An exposed leucine sits on a helix of the target, a YCII-related domain-containing protein, at the heart of a site flanked by a loop and a strand. The binder is a 90-residue minibinder. Every structure and every effect on binding described here is computed, not measured.

Target sequence: MRVMVMVKATPSSEAGAMPDGQLLADMGRYNEELVKAGVMLAGEGLHPSSRGVRVRFSGSTRTVTDGPFTETHELVAGFWLWQVRSMEEAIEWVRRCPNPMPEDSEIEIRPVFEAEDFGPEFTPELREQEERLRQTLASRG

Starting binder: GGFFMGWLYFAHRYVEKLLKTDDPEAKKKTGYVLEFLETTVRMYNPDGDFSDELEEVRDMRRRLKNDESSHKDVLREILSFIDRFVKRIQ

Modelled complex:
Amino acid sequence: MRVMVMVKATPSSEAGAMPDGQLLADMGRYNEELVKAGVMLAGEGLHPSSRGVRVRFSGSTRTVTDGPFTETHELVAGFWLWQVRSMEEAIEWVRRCPNPMPEDSEIEIRPVFEAEDFGPEFTPELREQEERLRQTLASRG
Amino acid sequence: GGFFMGWLYFAHRYVEKLLKTDDPEAKKKTGYVLEFLETTVRMYNPDGDFSDELEEVRDMRRRLKNDESSHKDVLREILSFIDRFVKRIQ
Repeated sequence: MRVMVMVKATPSSEAGAMPDGQLLADMGRYNEELVKAGVMLAGEGLHPSSRGVRVRFSGSTRTVTDGPFTETHELVAGFWLWQVRSMEEAIEWVRRCPNPMPEDSEIEIRPVFEAEDFGPEFTPELREQEERLRQTLASRG
Repeated sequence: GGFFMGWLYFAHRYVEKLLKTDDPEAKKKTGYVLEFLETTVRMYNPDGDFSDELEEVRDMRRRLKNDESSHKDVLREILSFIDRFVKRIQ
């Protein structure tokens, strides 16, 4: 199964605080373990929401709002995409993660849609087509 | 892919800060940055495509440890290294 792993923002990350050298080293080791295990499919850090924009959809209206945004714990500071066997494996990997913030923080794990979610009438042909698309996107990545 | 671009950005900014300050722990903190760079380059190097970069980081670590280069000289080398490495992996 694939999971989206979201590092939630904090007041420090929204203010543009940098990790210190110890956190850089610890995260380097942690990410190498993810790669060696074949777990990491993608991972990136994001700029603070002050660099972000929202486009609100309301009927035919499109309203642009510049950041920063409120509700900091609902914002994303970084993410991974992982390939794991189960949610329990994903939770165990996250339990081993160094705290990515200089304060109390939270990582959210959410399953990505898979072919198994389509039910028993999902055809082998459609499943094979989706796998080819994933491989094409990964090779460009 | 583009893994670790955010962490490489933070490392670059951290080194710039270390260069501007007189930190009594600067050698130790430079060592942390080099450890991060070695693990990062090693992740890009399963096929040997970045073996020169890996040796460059290991040489910086050796020279820092043995006091063969000052931490400020190594920090300047790290900035140049990150700029070249980022260009190569993008």

That leucine is target L24, surrounded by W7, A11 and Y14 from the binder's first helix and F36 from its second. The second helix continues along the target's helix, while binder F3 and F4 lie near the strand. Each variant is built from, and compared with, the best design so far, called the reference. Substitutions always refer to the binder.

In the variant with G2->E and M43->E, the predicted interaction with the target is weakened. Binder M43 rests against target N31, E32 and V35. Glutamate loses the N31 contact and brings a negative charge close to target E32, so repulsion is a plausible cause. Binder position 2 only grazes the strand with either residue.

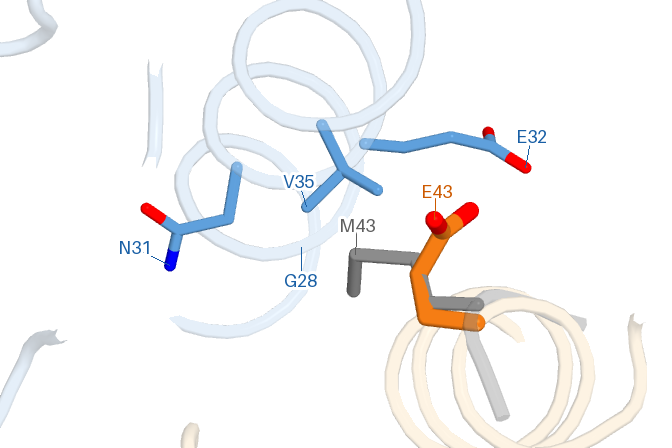
M43->E with target G28, N31, E32 and V35, showing the old side chain in gray, the new in orange and the target's residues in blue. Throughout, dashed lines are the polar contacts of just the one model drawn; the discussion ignores those that don't recur across predictions.

Together, R13->M and E35->D are about neutral for predicted binding, so the reference stands. Methionine keeps the arginine's contact with target M18. The shorter aspartate gives up packing against target A25 and a salt bridge to target R29, suggesting that these are dispensable or offset by new packing from binder T39 and R42.

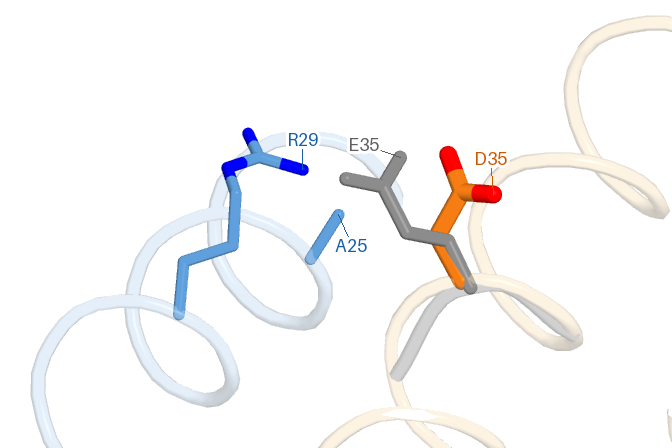
E35->D with target A25 and R29.

Introducing F36->L and R42->Y greatly decreases the expected affinity. Leucine still meets target L24, but binder A11 loses that residue and binder W7 loses target L23. The tyrosine trades a salt bridge with target E32 for packing against target K36. Looser central packing and the lost charge pair could both contribute.

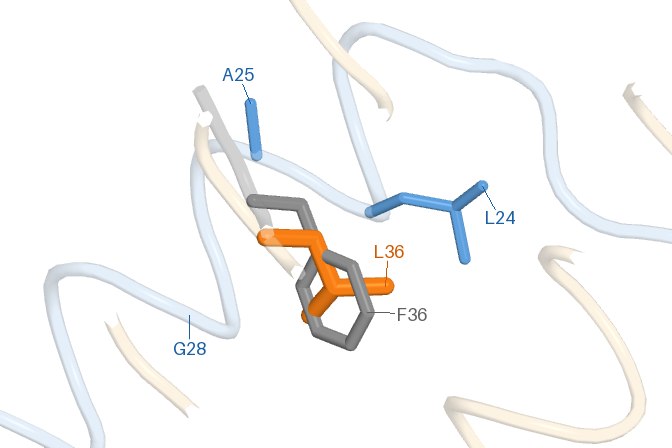
F36->L with target L24, A25 and G28.

Once F36->W and R42->Y are in the sequence, predicted affinity is much lower. Tryptophan reaches target L24, yet binder Y14 loses its contact there and binder E35 leaves target A25, as though the larger ring displaces its neighbours. The salt bridge to target E32 is again missing, so ring size cannot take the blame alone.

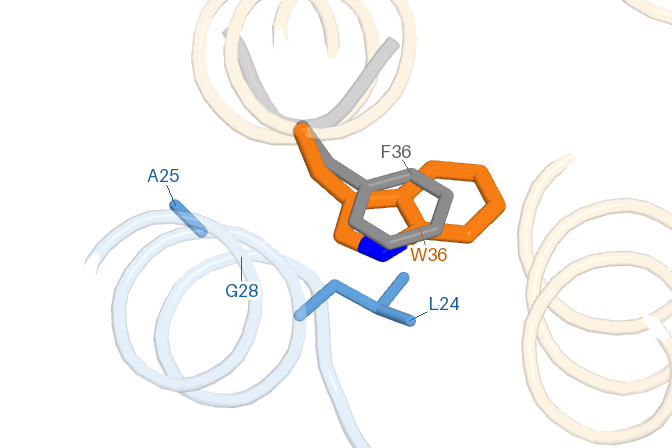
F36->W with target L24, A25 and G28.

If the binder takes on M5->H and F10->V, its modelled engagement with the target is impaired. Binder position 5 stays marginal, and valine still touches target P19. However, binder W7 loses target L23, and binder A11 and Y14 both lose target L24. An aromatic ring at position 10 may help seat the whole first helix.

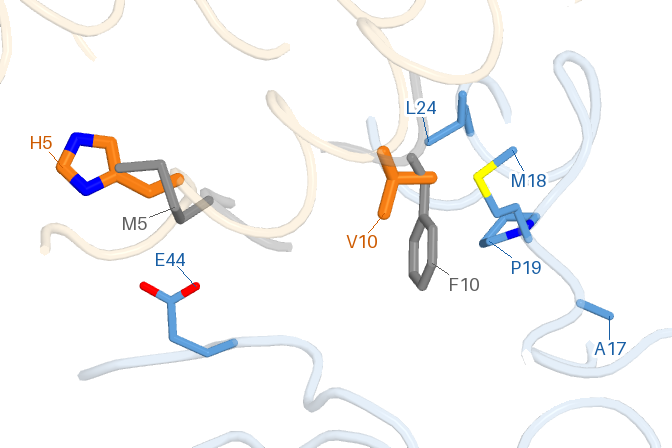
F10->V and M5->H with target A17, M18, P19, L24 and E44.

In the variant with Y32->L and T39->S, the predicted interaction is strengthened. Leucine covers target G21, Q22 and A25 as tyrosine does, though without the hydrogen bond to Q22. Serine stays against target G28 and adds a hydrogen bond to target E32, against which binder R42 now also packs. A small polar residue may suit this close approach between helices, but the two effects cannot be separated. Both substitutions enter the new reference.

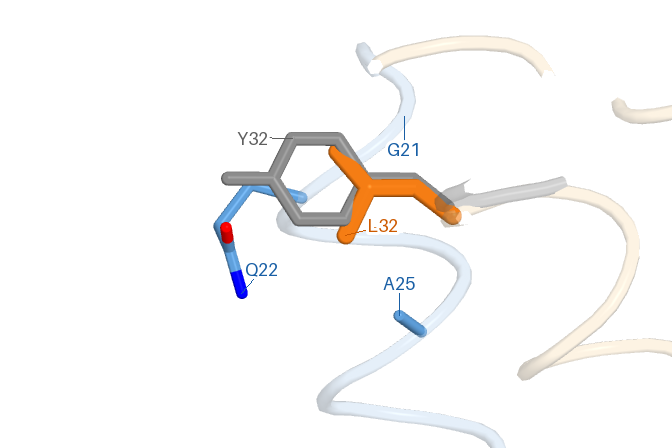
Y32->L with target G21, Q22 and A25.

The pair F4->L and M5->V makes little difference to predicted binding and is not kept. Leucine preserves the contacts with target N31 and M40 and the reference's backbone hydrogen bond to target G43, so position 4 seems not to need a ring. Hydrogen bonds from the binder's backbone at position 5 to target E44, and from binder S39 to target E32, disappear without evident cost.

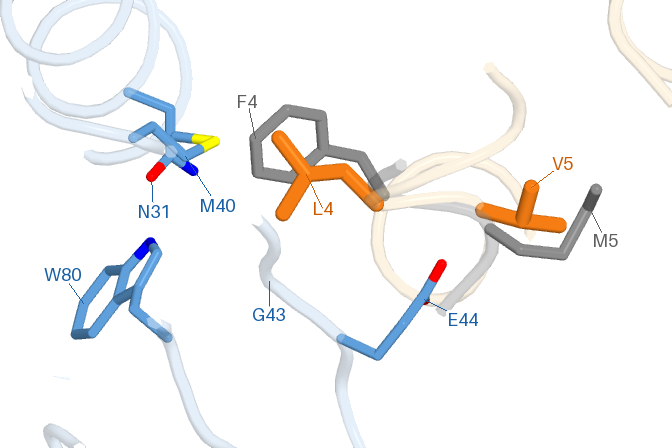
F4->L and M5->V with target N31, M40, G43, E44 and W80.

Introducing L32->V and M43->R sharply decreases the computed affinity. In the reference, these residues hold opposite ends of the target helix, near G21 and V35. The variant cannot be placed reliably on the target, so there are no new contacts to explain the loss.

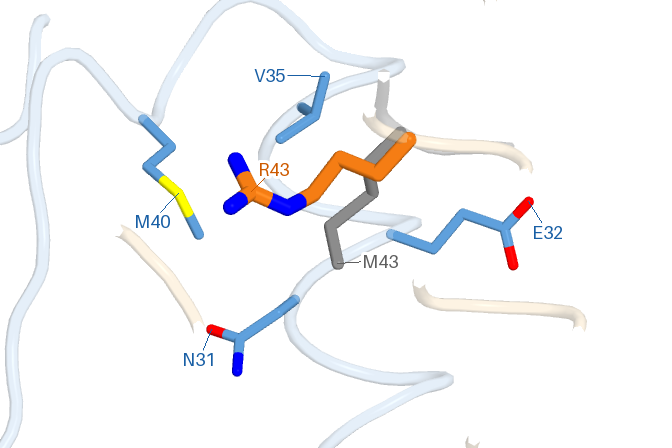
M43->R with target N31, E32, V35 and M40.

With L32->F and F36->M in the sequence, expected affinity is far lower. Both new residues keep their predecessors' partners, but binder A11 loses target L24, and binder F10 loses the contact it makes in the reference with target M18. Hydrophobicity alone appears insufficient: side-chain shape on the second helix may influence how the first sits.

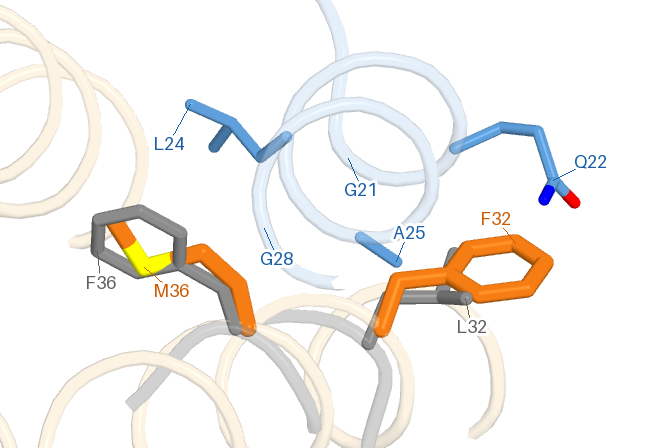
L32->F and F36->M with target G21, Q22, L24, A25 and G28.

If the binder takes on G2->K and L32->V, its engagement is predicted to be severely impaired. The lysine hardly reaches the strand. Valine, shorter than leucine, keeps target G21 but loses Q22 and A25, while the links from binder F10 to target M18 and binder S39 to target E32 also go. Insufficient reach at position 32 is the likelier explanation.

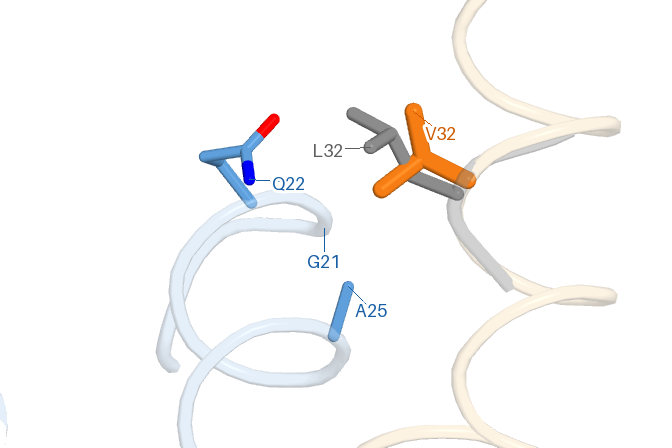
L32->V with target G21, Q22 and A25.

In the variant with W7->T and A11->H, the modelled interaction is greatly weakened, and no dependable arrangement of the complex emerges. In the reference, binder W7 spans target P19, L23, L24 and M27, with binder A11 tucked against L24. Threonine probably cannot cover this hydrophobic patch, and histidine may crowd it.

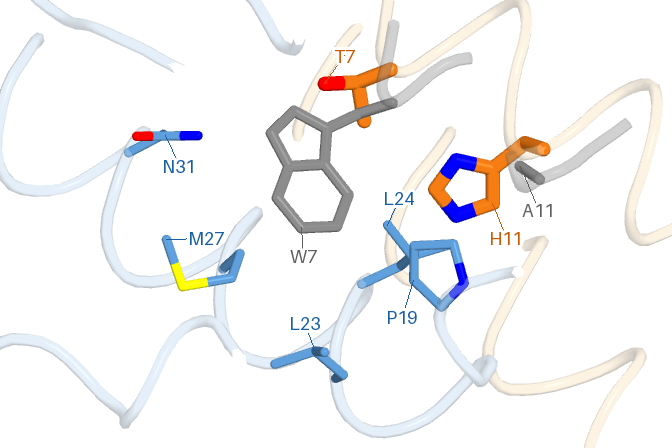
W7->T and A11->H with target P19, L23, L24, M27 and N31.

Combining F4->R and F36->R badly hurts predicted binding. The phenylalanines cover target N31 and M40, and target L24, respectively. Burying charges on these largely nonpolar surfaces should be costly, although the variant's placement is too uncertain to show what the arginines do.

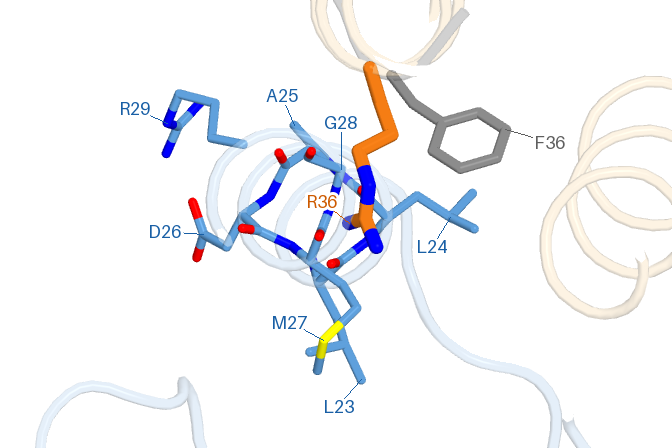
F36->R, with the variant laid onto the reference's pose, beside target L23 through R29.

Introducing F3->R and R42->K leaves the expected affinity about unchanged, and neither is kept. Binder position 3 exchanges packing against target L41 and A42 for a hydrogen bond from its backbone to target E44, while binder F4 loses its backbone bond to target G43. Lysine touches target E32 without the salt bridge. That bridge therefore looks dispensable, making its loss a less convincing explanation for the R42->Y variants.

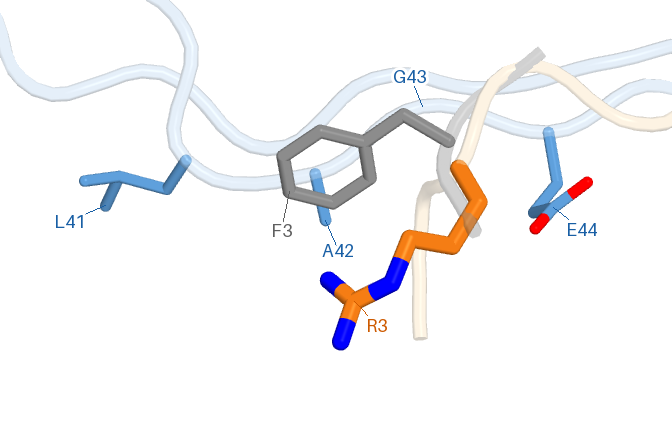
F3->R with target L41, A42, G43 and E44.

Once L32->S and S39->K are in place, computed affinity is much lower. Lysine replaces a hydrogen bond to target E32 with a salt bridge, but serine at position 32, like valine, reaches only target G21. Binder F4, F10 and E35 also lose contacts. The new charge pair apparently cannot repay the lost packing, and lysine's bulk may itself disturb the fit.

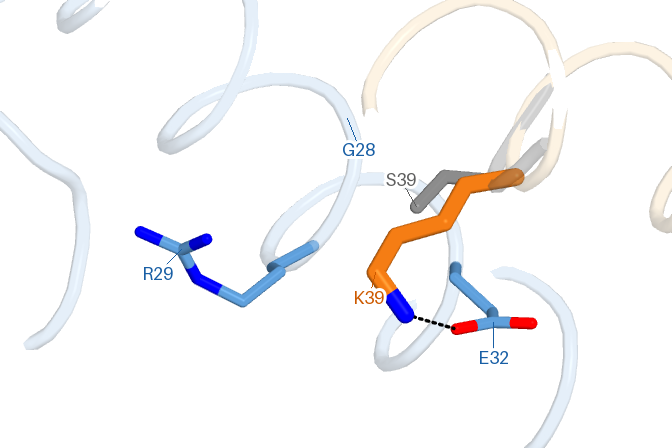
S39->K with target G28, R29 and E32.

If the binder takes on L32->Y and F36->L, its predicted engagement is impaired. Tyrosine restores the hydrogen bond to target Q22, but binder F4 loses its bond to target G43. Leucine keeps target L24 while binder A11 loses it, as in the earlier F36->L variant, which suggests that the phenylalanine supports its neighbours' packing.

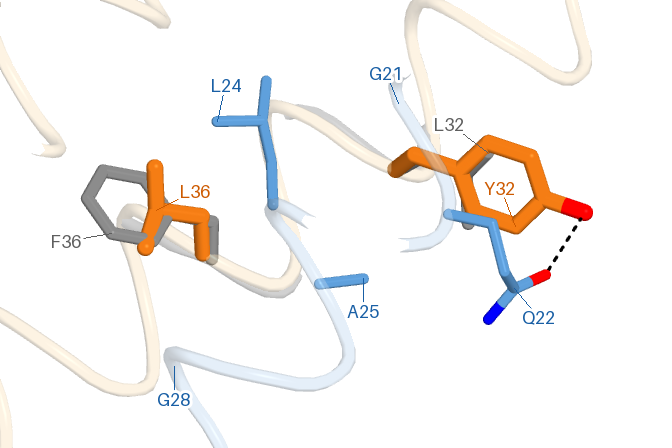
L32->Y and F36->L with target G21, Q22, L24, A25 and G28.

The substitutions P46->E and F50->Y are roughly neutral for modelled binding and are not carried forward. Neither loop position has a lasting target contact in the reference. Glutamate gains packing against target V35 and K36, while tyrosine stays unengaged, so extra contact at this rim seems to add little.

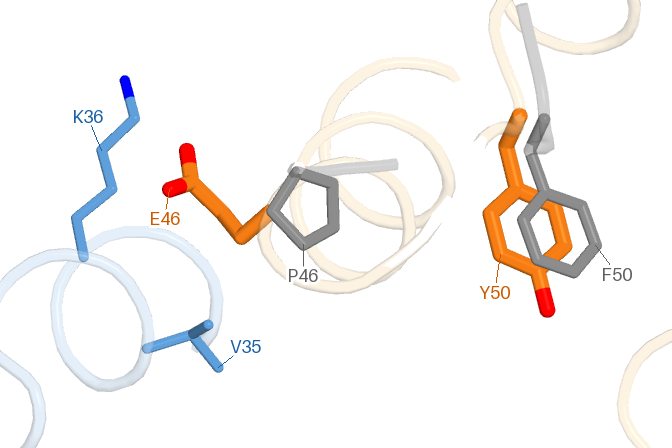
P46->E and F50->Y with target V35 and K36.

Introducing F3->L and A11->M strongly decreases the predicted affinity. Leucine keeps target A42 but loses L41, and binder F4 loses its bond to target G43. Methionine still meets target L24, but binder W7 comes away from target L23. Since position 3 tolerates arginine in another variant, crowding at position 11 is the more plausible cause.

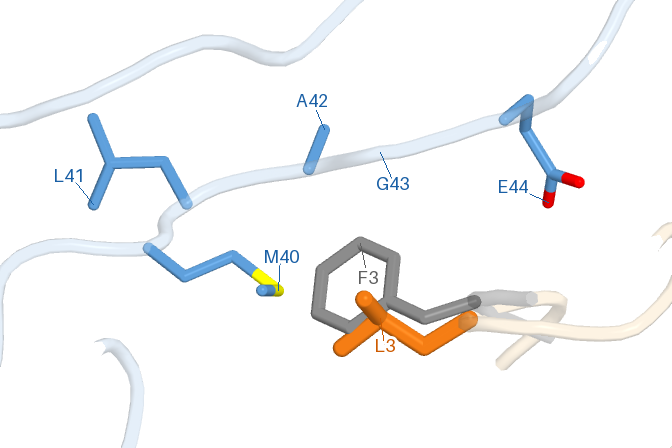
F3->L with target M40, L41, A42, G43 and E44.

Once G6->S and F10->Y are in the sequence, expected affinity is higher. Where glycine only brushes target E44, serine hydrogen-bonds to it through both backbone and side chain, and also packs against target G45 and bonds to its backbone. Tyrosine retains the aromatic contact with target M18 and P19. The new polar network probably explains the gain, though serine is not tested alone. Both substitutions are kept.

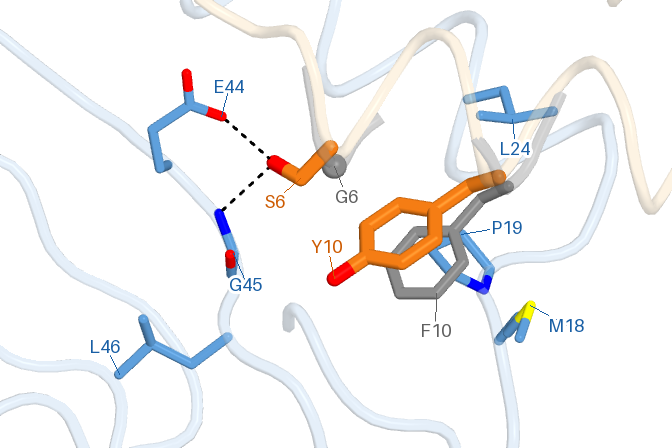
F10->Y and G6->S with target M18, P19, L24, E44, G45 and L46.

This variant is the best overall. It carries G6->S, F10->Y, Y32->L and T39->S, has a confidently modelled interface, and is predicted to bind far better than the starting design.

Final binder: GGFFMSWLYYAHRYVEKLLKTDDPEAKKKTGLVLEFLESTVRMYNPDGDFSDELEEVRDMRRRLKNDESSHKDVLREILSFIDRFVKRIQ

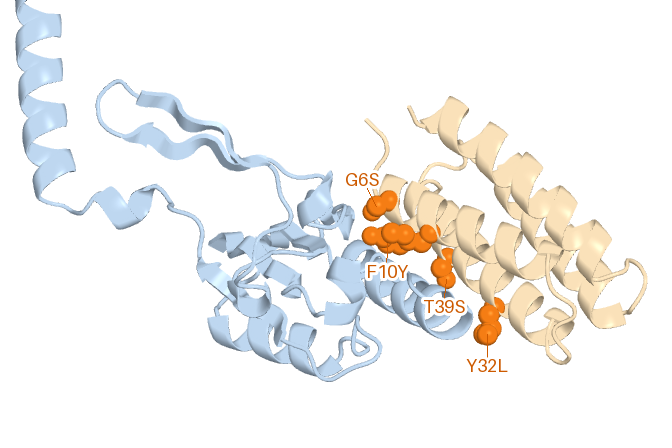
The final complex, with the target pale blue, the binder pale orange and side chains that differ from the start as orange spheres.

For this target, the predictions favor a closely fitted hydrophobic cluster around its L24: a broad ring at binder W7, a small residue at A11, and aromatics at Y14 and F36. On the binder's second helix, they favor leucine at 32 to reach target Q22 and A25, a small polar residue at 39 opposite target G28, and uncharged methionine at 43. On the first, they favor an aromatic at 10 against target M18 and P19, and serine at 6 to hydrogen-bond with target E44 and G45.

Because substitutions come in pairs, these preferences are inferences. Individual salt bridges appear negotiable. The predictions argue against shrinking binder positions 7, 10 or 32 to residues as short as valine or threonine, enlarging position 11, replacing F36, or placing a charge at position 43.